The target is a MafI family immunity protein from Pantoea, or possibly one domain of it. Its binding site is largely helical, with aromatic side chains and glycines alongside charged residues.

Target sequence: MDINDEIREFGEGLKDRLEPSLVDFALGYLGFSENVVAFETLCDHIADHDVVISKGEYTQVLKIVNDLGLEIDSRYTYINPEK

The binder is a 126-residue nanobody that starts as: QVQLVESGGGPVEAGGSLRLSCAASGRIFDDYVMAWFRQAPGKEREFLSVLFWDGRVLSIADSVKGRFTMSRDPAKITVYLQMNGLKPEDTAVYYCAAGELSGFAGGEPLEGFDDWGQGTQVTVSS

In silico complex, binder last:
């Protein structure tokens, strides 16, 4: 599964708790090879809308952070359900 | 719906420059994406450049990198394509396109644009 599929799977799983249009907005960046921007936007939406994610979903976040070569910073630790 | 009008095309000698404009009418939101394409006779429509209205992304195709630059005028709903070092191979109809970012969630950039201009002809002579 490529990194865009990982990001899309994560975003689609949020549609029961986050407006589908906000998810699709973030995922739209994938259409233009902007996978970092797409993922960052999803995580920002989670924080901005006070969405609670599961421990399994946070594991997905950390995997995607690693696969994109990003650093674990406050954007990601803020949405940790065990923080 | 956004209405798009391209201008600035025309004949130009090889090595010359042109600046294309695409004026948008209607309401543009931060979730809009605008792009330039071209289609040469007998060829498929080619992606050239994309600009996200929220300012987060500006991208240009490798085939024209270093020669073409996309920009916008934030005071007007207008995007530009600056074309330098033009070659006969750049002869084509140039199209402006716009769409909502959410329309590209499926990974289909060419098919996600809903609004297209009528095109402006660029003809580069030797």
């Amino acid at each position: 599964m490529d990194i865009n599929d990982e990001i899309r799977e994560f975003g689609e799983g949020l549609k029961d708790r986050l407006e589908p249009s906000l998810v699709d907005f973030a995922l739209g960046y994938l259409g233009f090879s902007e996978n970092v921007v797409a993922f960052e936007t999803l995580c920002d939406h989670i924080a901005d809308h006070d969405v609670v994610i599961s421990k399994g979903e946070y594991t997905q976040v950390l995997k995607i952070v690693n696969d994109l070569g990003l650093e674990i910073d406050s954007r990601y630790t803020y949405i940790n359900p065990e923080k | 719906q956004v209405q798009l009008v391209e201008s600035g095309g025309g004949p130009v000698e090889a090595g010359g420059s042109l600046r294309l404009s695409c004026a948008a009418s209607g309401r543009i939101f931060d979730d809009y994406v605008m792009a330039w394409f071209r289609q040469a006779p007998g060829k498929e429509r080619e992606f050239l450049s994309v600009l996200f209205w929220d300012g987060r992304v500006l991208s240009i195709a490798d085939s024209v990198k270093g020669r073409f630059t996309m920009s916008r005028d934030p005071a007007k709903i207008t995007v530009y394509l600056q074309m330098n070092g033009l070659k006969p191979e750049d002869t084509a109809v140039y199209y402006c396109a716009a769409g909502e970012l959410s329309g590209f969630a499926g990974g289909e950039p060419l098919e996600g644009f809903d609004d297209w201009g009528q095109g402006t002809q660029v003809t580069v002579s030797s």

Numbering is sequential along each chain, and residues belong to the nanobody unless marked as the target's. All three binding loops, CDR1 to CDR3, initially meet target Phe32, and CDR3 also covers target Asp24, Phe25, Leu27, Gly28 and Tyr29. Each variant is built on and compared with the baseline, the best design so far. All structures and binding effects here are computed, not measured.

Problem: How does p.Asp54Ile + p.Ala105Trp change affinity for the target?

Solution: It is predicted to lower it. In the baseline, Asp54 in CDR2 hydrogen-bonds to target Tyr29, while Ala105 in CDR3 lies against target Asp24 and Leu27 and makes a backbone hydrogen bond to target Arg8. The variant cannot be placed reliably. Isoleucine's side chain cannot hydrogen-bond, and tryptophan may be too bulky.

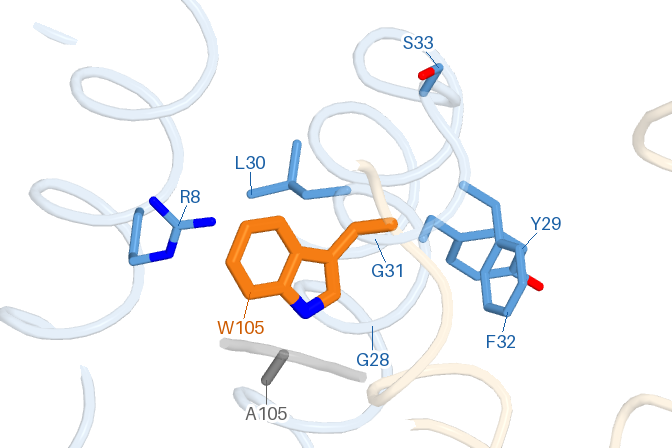
p.Ala105Trp laid onto the baseline pose, with the old side chain gray, the new one orange, and target residues, including Arg8 and Phe32, blue. Throughout, dashed lines are the polar contacts of just the one model drawn; some don't hold up in repeat predictions, and the text doesn't count them.

Problem: Does p.Phe52Leu + p.Ala105Pro strengthen binding to the target?

Solution: No, predicted binding gets weaker. Phe52 in CDR2 normally rests against target Tyr29 and Phe32. The new contacts are uncertain, but leucine gives up an aromatic ring, and proline constrains the backbone where Ala105 bonds to target Arg8. Either could hurt.

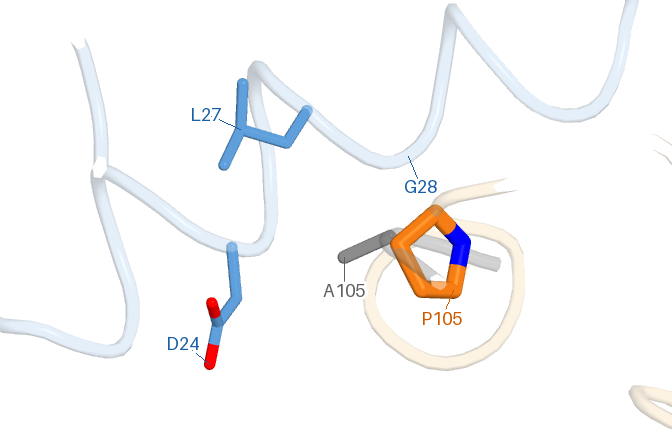
p.Ala105Pro beside target Asp24, Leu27 and Gly28.

Problem: Does p.Gly106Ser + p.Asp114Ala reduce binding to the target?

Solution: No, modelled binding holds, and the baseline stays. In CDR3, residue 106 only grazes target Arg8 as either glycine or serine, and residue 114 has no lasting contact in either form.

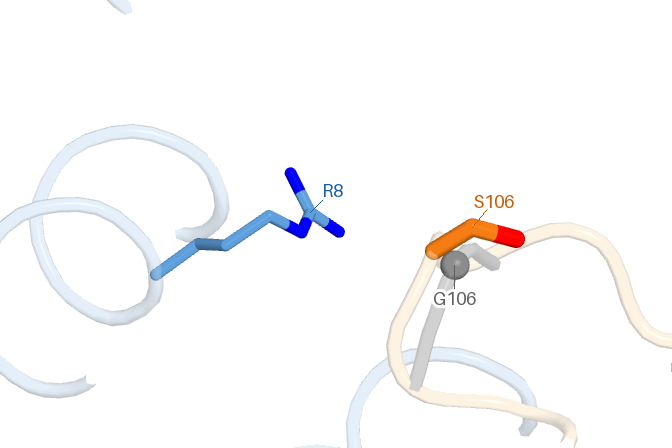
p.Gly106Ser near target Arg8.

Problem: How does p.Phe29Ser + p.Glu100Arg + p.Phe113Met change affinity?

Solution: It is predicted to raise it, and this variant becomes the baseline. Met113 in CDR3 meets target Phe32 as phenylalanine did, while residues 29 in CDR1 and 100 in CDR3 have no consistent contact before or after. Leu101 gains contact with target Phe32, Asp54 loses its bond to target Tyr29, and Ala105 loses its packing against target Asp24. Flexible methionine may fit the ring better, but no mutation is tested alone.

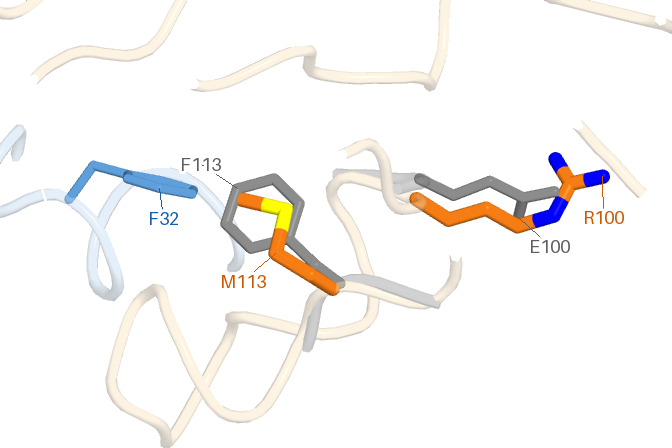
p.Phe113Met and p.Glu100Arg with target Phe32.

Problem: Does p.Phe52Tyr + p.Leu101Phe strengthen binding?

Solution: No, predicted binding gets much weaker. Leu101 in CDR3 nestles among target Phe25, Gly28, Tyr29 and Phe32, sharing the last two with Phe52. No dependable arrangement emerges for the variant. An added hydroxyl or a larger, rigid ring may crowd this patch, although both changes look conservative.

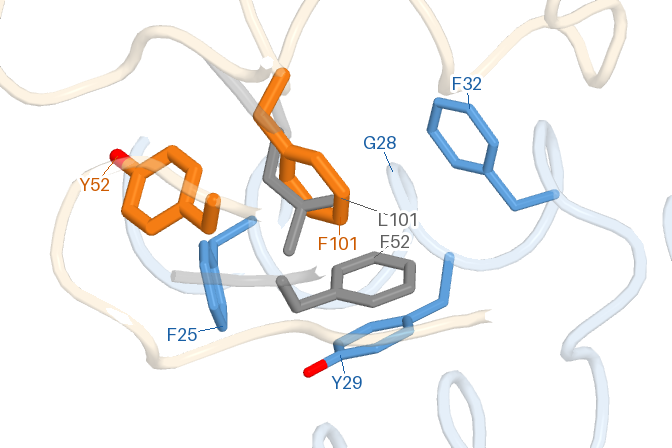
p.Leu101Phe and p.Phe52Tyr with target Phe25, Gly28, Tyr29 and Phe32.

Problem: Does p.Leu101Trp + p.Ser102Met + p.Pro109Val reduce binding?

Solution: Yes, computed binding falls sharply. In the baseline's CDR3, Leu101 occupies the aromatic patch, Ser102 meets target Asp24, and Pro109 meets target Phe32. Where the replacements sit is unresolved. Extra bulk, or the loss of proline's rigidity, could distort the loop.

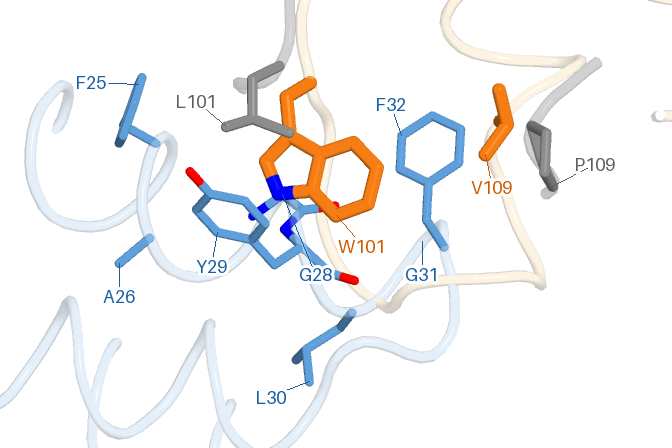
p.Leu101Trp and p.Pro109Val laid onto the baseline pose, near target Phe25, Tyr29 and Phe32.

Problem: How does p.Phe52Arg + p.Gly106Ser change affinity?

Solution: It is expected to lower it. The complex is too uncertain to read, but arginine would bring a charge where Phe52 lies against target Tyr29 and Phe32. That is the likelier cause, since Gly106 only brushes target Arg8 and serine there was part of a neutral pair.

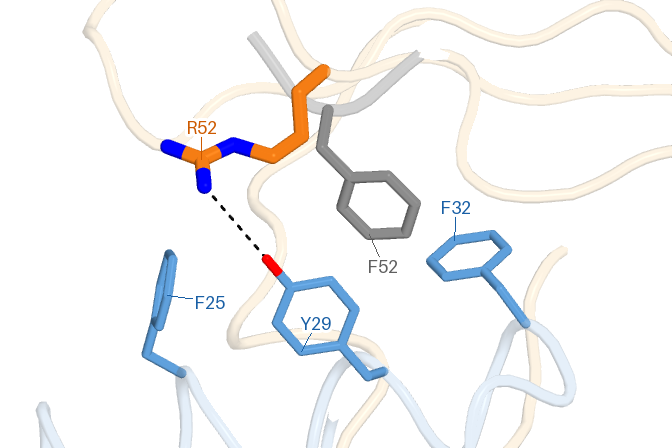
p.Phe52Arg with target Phe25, Tyr29 and Phe32.

Problem: Does p.Ser102Ala + p.Asp114Ala strengthen binding?

Solution: Yes, it strengthens predicted binding, and both mutations join the baseline. Ala102 keeps serine's contact with target Asp24, suggesting that the hydroxyl is dispensable, while residue 114 still has no regular partner. The earlier neutral pair containing p.Asp114Ala points toward position 102, without isolating it.

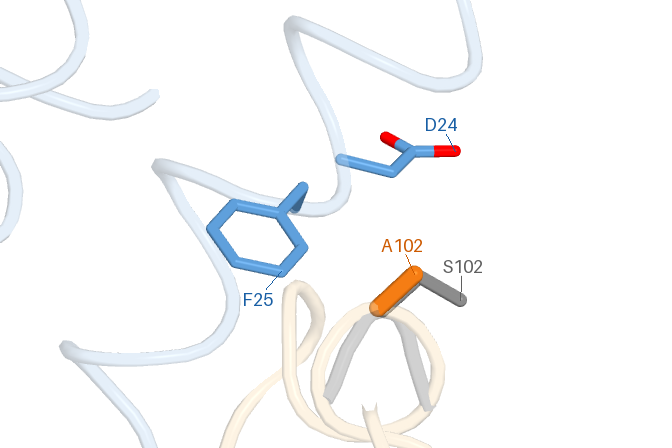
p.Ser102Ala beside target Asp24 and Phe25.

Problem: Does p.Ala102Phe + p.Gly106Trp reduce binding?

Solution: Yes, it reduces modelled binding. Phe102 still meets target Asp24, and Trp106 lies against target Arg8 and Glu12, where glycine made only glancing contact with the former. Asp54 and Arg56 gain hydrogen bonds to target Tyr29 and Thr41 respectively, and Val57 reaches that tyrosine. However, Arg56 loses its bond to target Tyr29, Leu58 leaves target Glu34, and Leu101 leaves target Phe32. The large rings may shift the interface unfavorably.

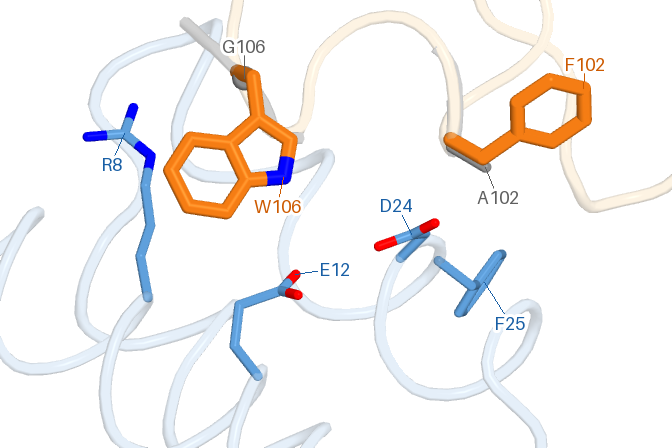
p.Ala102Phe and p.Gly106Trp with target Arg8, Glu12, Asp24 and Phe25.

Problem: How does p.Gly103Ala + p.Gly107Leu change affinity?

Solution: It is predicted to raise it greatly, and both CDR3 mutations are carried forward. The contacts do not explain why. Residue 103 has no stable partner before or after. Gly107 skims target Arg8, Leu30 and Gly31, Leu107 skims only the last, and Leu101 loses target Phe32. Replacing flexible glycines might help the loop hold its bound shape.

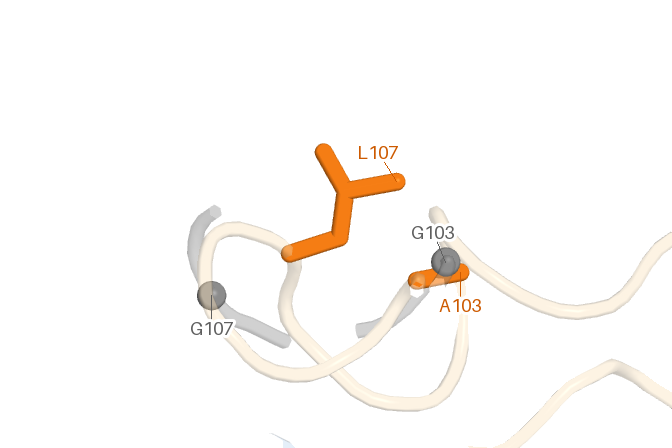
p.Gly107Leu and p.Gly103Ala, with the old binder laid onto the new pose and no target residue close enough to draw.

Problem: Does p.Phe52Leu + p.Val57Ile strengthen binding?

Solution: No, computed binding gets weaker. Phe52 now spans target Tyr29, Phe32 and Glu34, whereas leucine scarcely reaches the tyrosine. Residue 57 in CDR2 makes no persistent contact either way. Leu58 and Leu101 gain contact with target Phe32, apparently without making up for the missing ring.

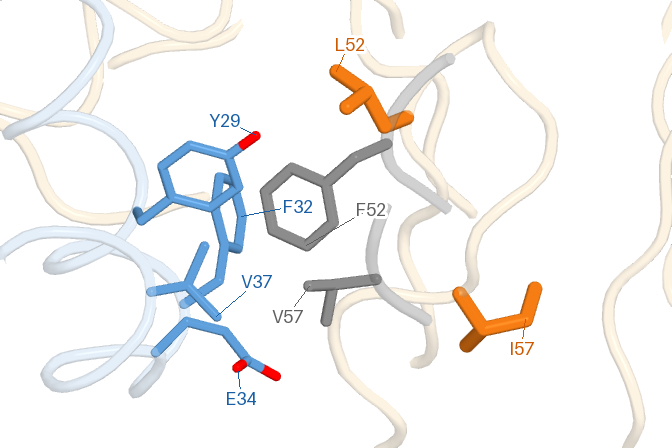
p.Phe52Leu and p.Val57Ile with target Tyr29, Phe32, Glu34 and Val37.

Problem: Does p.Val33Ile + p.Val50Tyr reduce binding?

Solution: Yes, predicted binding drops steeply. Residues 33 in CDR1 and 50 in CDR2 both keep contact with target Phe32, and Tyr50 adds a hydrogen bond to target Glu34. These contacts alone do not account for the loss, though larger side chains may crowd the target's ring.

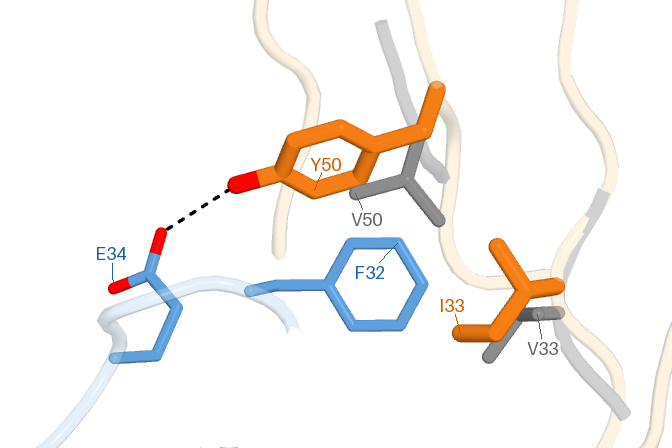
p.Val50Tyr and p.Val33Ile with target Phe32 and Glu34.

Problem: How does p.Asp54Tyr + p.Ala105Gly + p.Met113Phe change affinity?

Solution: It is expected to lower it greatly. In the baseline, Asp54 grazes target Tyr29, Met113 meets target Phe32, and Ala105 touches target Leu27 and, once again, target Asp24. The variant's placement is unreliable. Added bulk at 54, the lost methyl at 105 and the restored ring at 113 could each contribute.

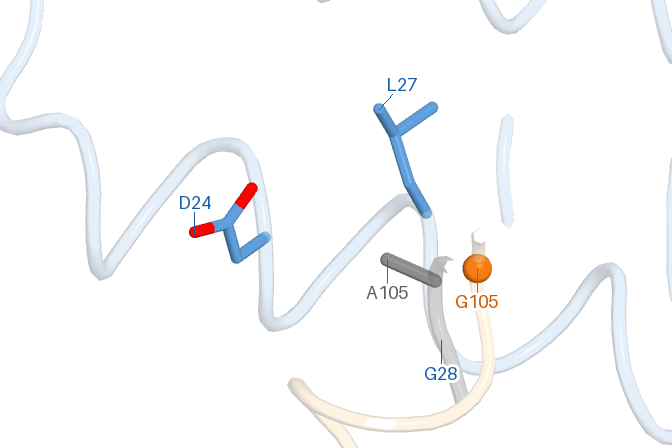
p.Ala105Gly beside target Asp24, Leu27 and Gly28.

Problem: Does p.Val33Leu + p.Phe52Trp strengthen binding?

Solution: No, modelled binding gets far weaker. Val33 and Phe52 both border target Phe32, and enlarging them yields no trustworthy complex. The replacements remain hydrophobic, so size or shape is the more plausible difficulty.

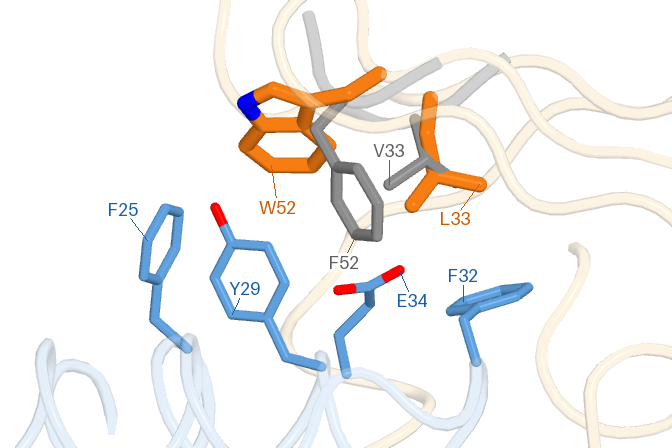
p.Phe52Trp and p.Val33Leu with target Phe25, Tyr29, Phe32 and Glu34.

Problem: Does p.Asp31Tyr + p.Asp54Glu + p.Ala105Gln reduce binding?

Solution: Yes, it greatly reduces predicted binding. Residue 31 in CDR1 still meets target Phe25, and residue 54 still brushes target Tyr29. Gln105 retains alanine's contacts and adds a hydrogen bond to target Asp24. The contacts leave the loss unexplained, although burying a polar group can cost more than its new bond repays.

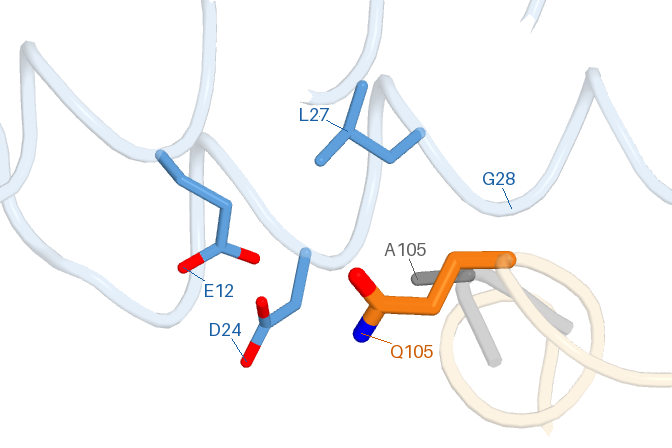
p.Ala105Gln with target Glu12, Asp24, Leu27 and Gly28.

Problem: How does p.Val57Ser + p.Ala102Tyr change affinity?

Solution: It is predicted to lower it. Ser57 hydrogen-bonds to target Glu34 where valine had no settled contact, and Tyr102 meets target Asp24 as alanine did. Both variants with a ring at 102 lose ground, suggesting a preference for small residues, though each carries another mutation.

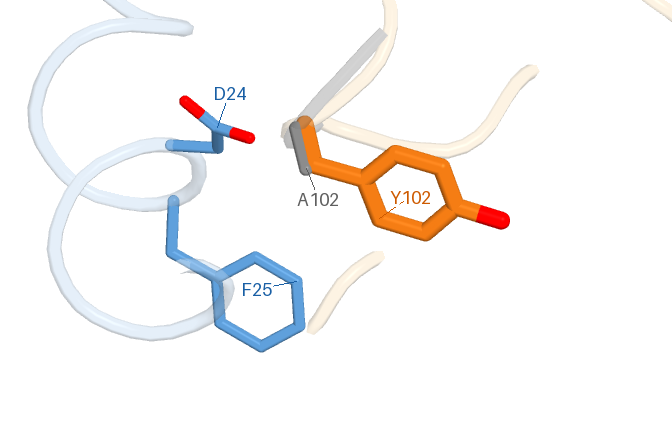
p.Ala102Tyr beside target Asp24 and Phe25.

Problem: Does p.Leu101Phe + p.Ala105Gly strengthen binding?

Solution: No, computed binding gets much weaker. Leu101 fits against target Phe25, Gly28 and Tyr29, and Ala105 against target Asp24 and Leu27. The new geometry is uncertain, but phenylalanine may overfill one spot, while glycine may underfill the other and loosen the loop.

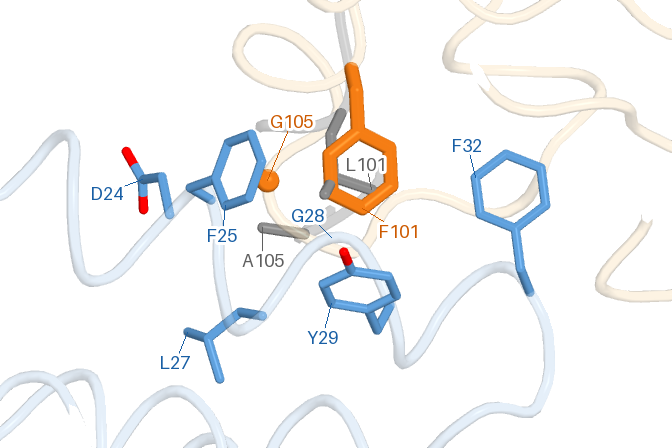
p.Leu101Phe and p.Ala105Gly with target Asp24, Phe25, Leu27, Gly28 and Tyr29.

Problem: Does p.Ser59Asn + p.Phe104Trp reduce binding?

Solution: Yes, predicted binding falls heavily. Ser59 in CDR2 lightly touches target Phe32 and Glu34. Phe104 in CDR3 lies over target Gly28 and Phe32, its backbone hydrogen-bonded to that of target Gly31. The variant finds no convincing fit, perhaps because tryptophan prevents this close approach, though asparagine may contribute.

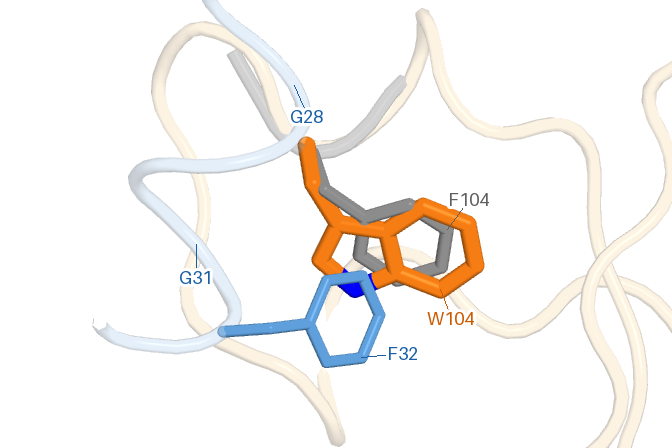
p.Phe104Trp with target Gly28, Gly31 and Phe32.

The best design overall carries p.Phe29Ser + p.Glu100Arg + p.Ser102Ala + p.Gly103Ala + p.Gly107Leu + p.Phe113Met + p.Asp114Ala. It is predicted to bind far better than the starting nanobody, and its interface is modelled with moderate confidence.

Final sequence: QVQLVESGGGPVEAGGSLRLSCAASGRISDDYVMAWFRQAPGKEREFLSVLFWDGRVLSIADSVKGRFTMSRDPAKITVYLQMNGLKPEDTAVYYCAAGRLAAFAGLEPLEGMADWGQGTQVTVSS

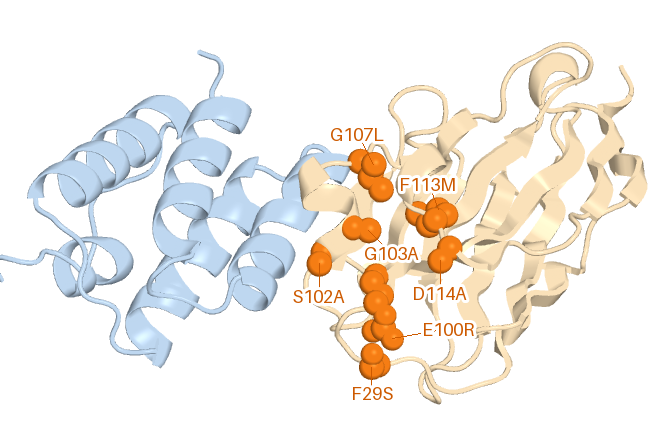
The final complex, with the target pale blue, the binder pale orange, and side chains that differ from the start as orange spheres.

The predictions favor a snug hydrophobic enclosure for target Phe32, formed by Val33, framework Phe47, Val50, Phe52, Phe104, Pro109 and Met113. Every variant replacing Phe52 fares worse, always with other mutations present. Along the target helix, they favor leucine at 101 against target Phe25, Gly28 and Tyr29, with Asp31 also meeting target Phe25. Small alanines suit 102 and 105 beside target Asp24, and the backbone at 104 and 105 hydrogen-bonds to target Gly31 and Arg8 respectively. Alanine at 103 and leucine at 107 are favored as a pair over glycines, despite little direct contact.

The predictions argue against enlarging the residues around target Phe32, putting aromatic rings at 101 or 102, or replacing Ala105. They also caution against judging a mutation by a new hydrogen bond, since several variants gain one and still lose modelled affinity.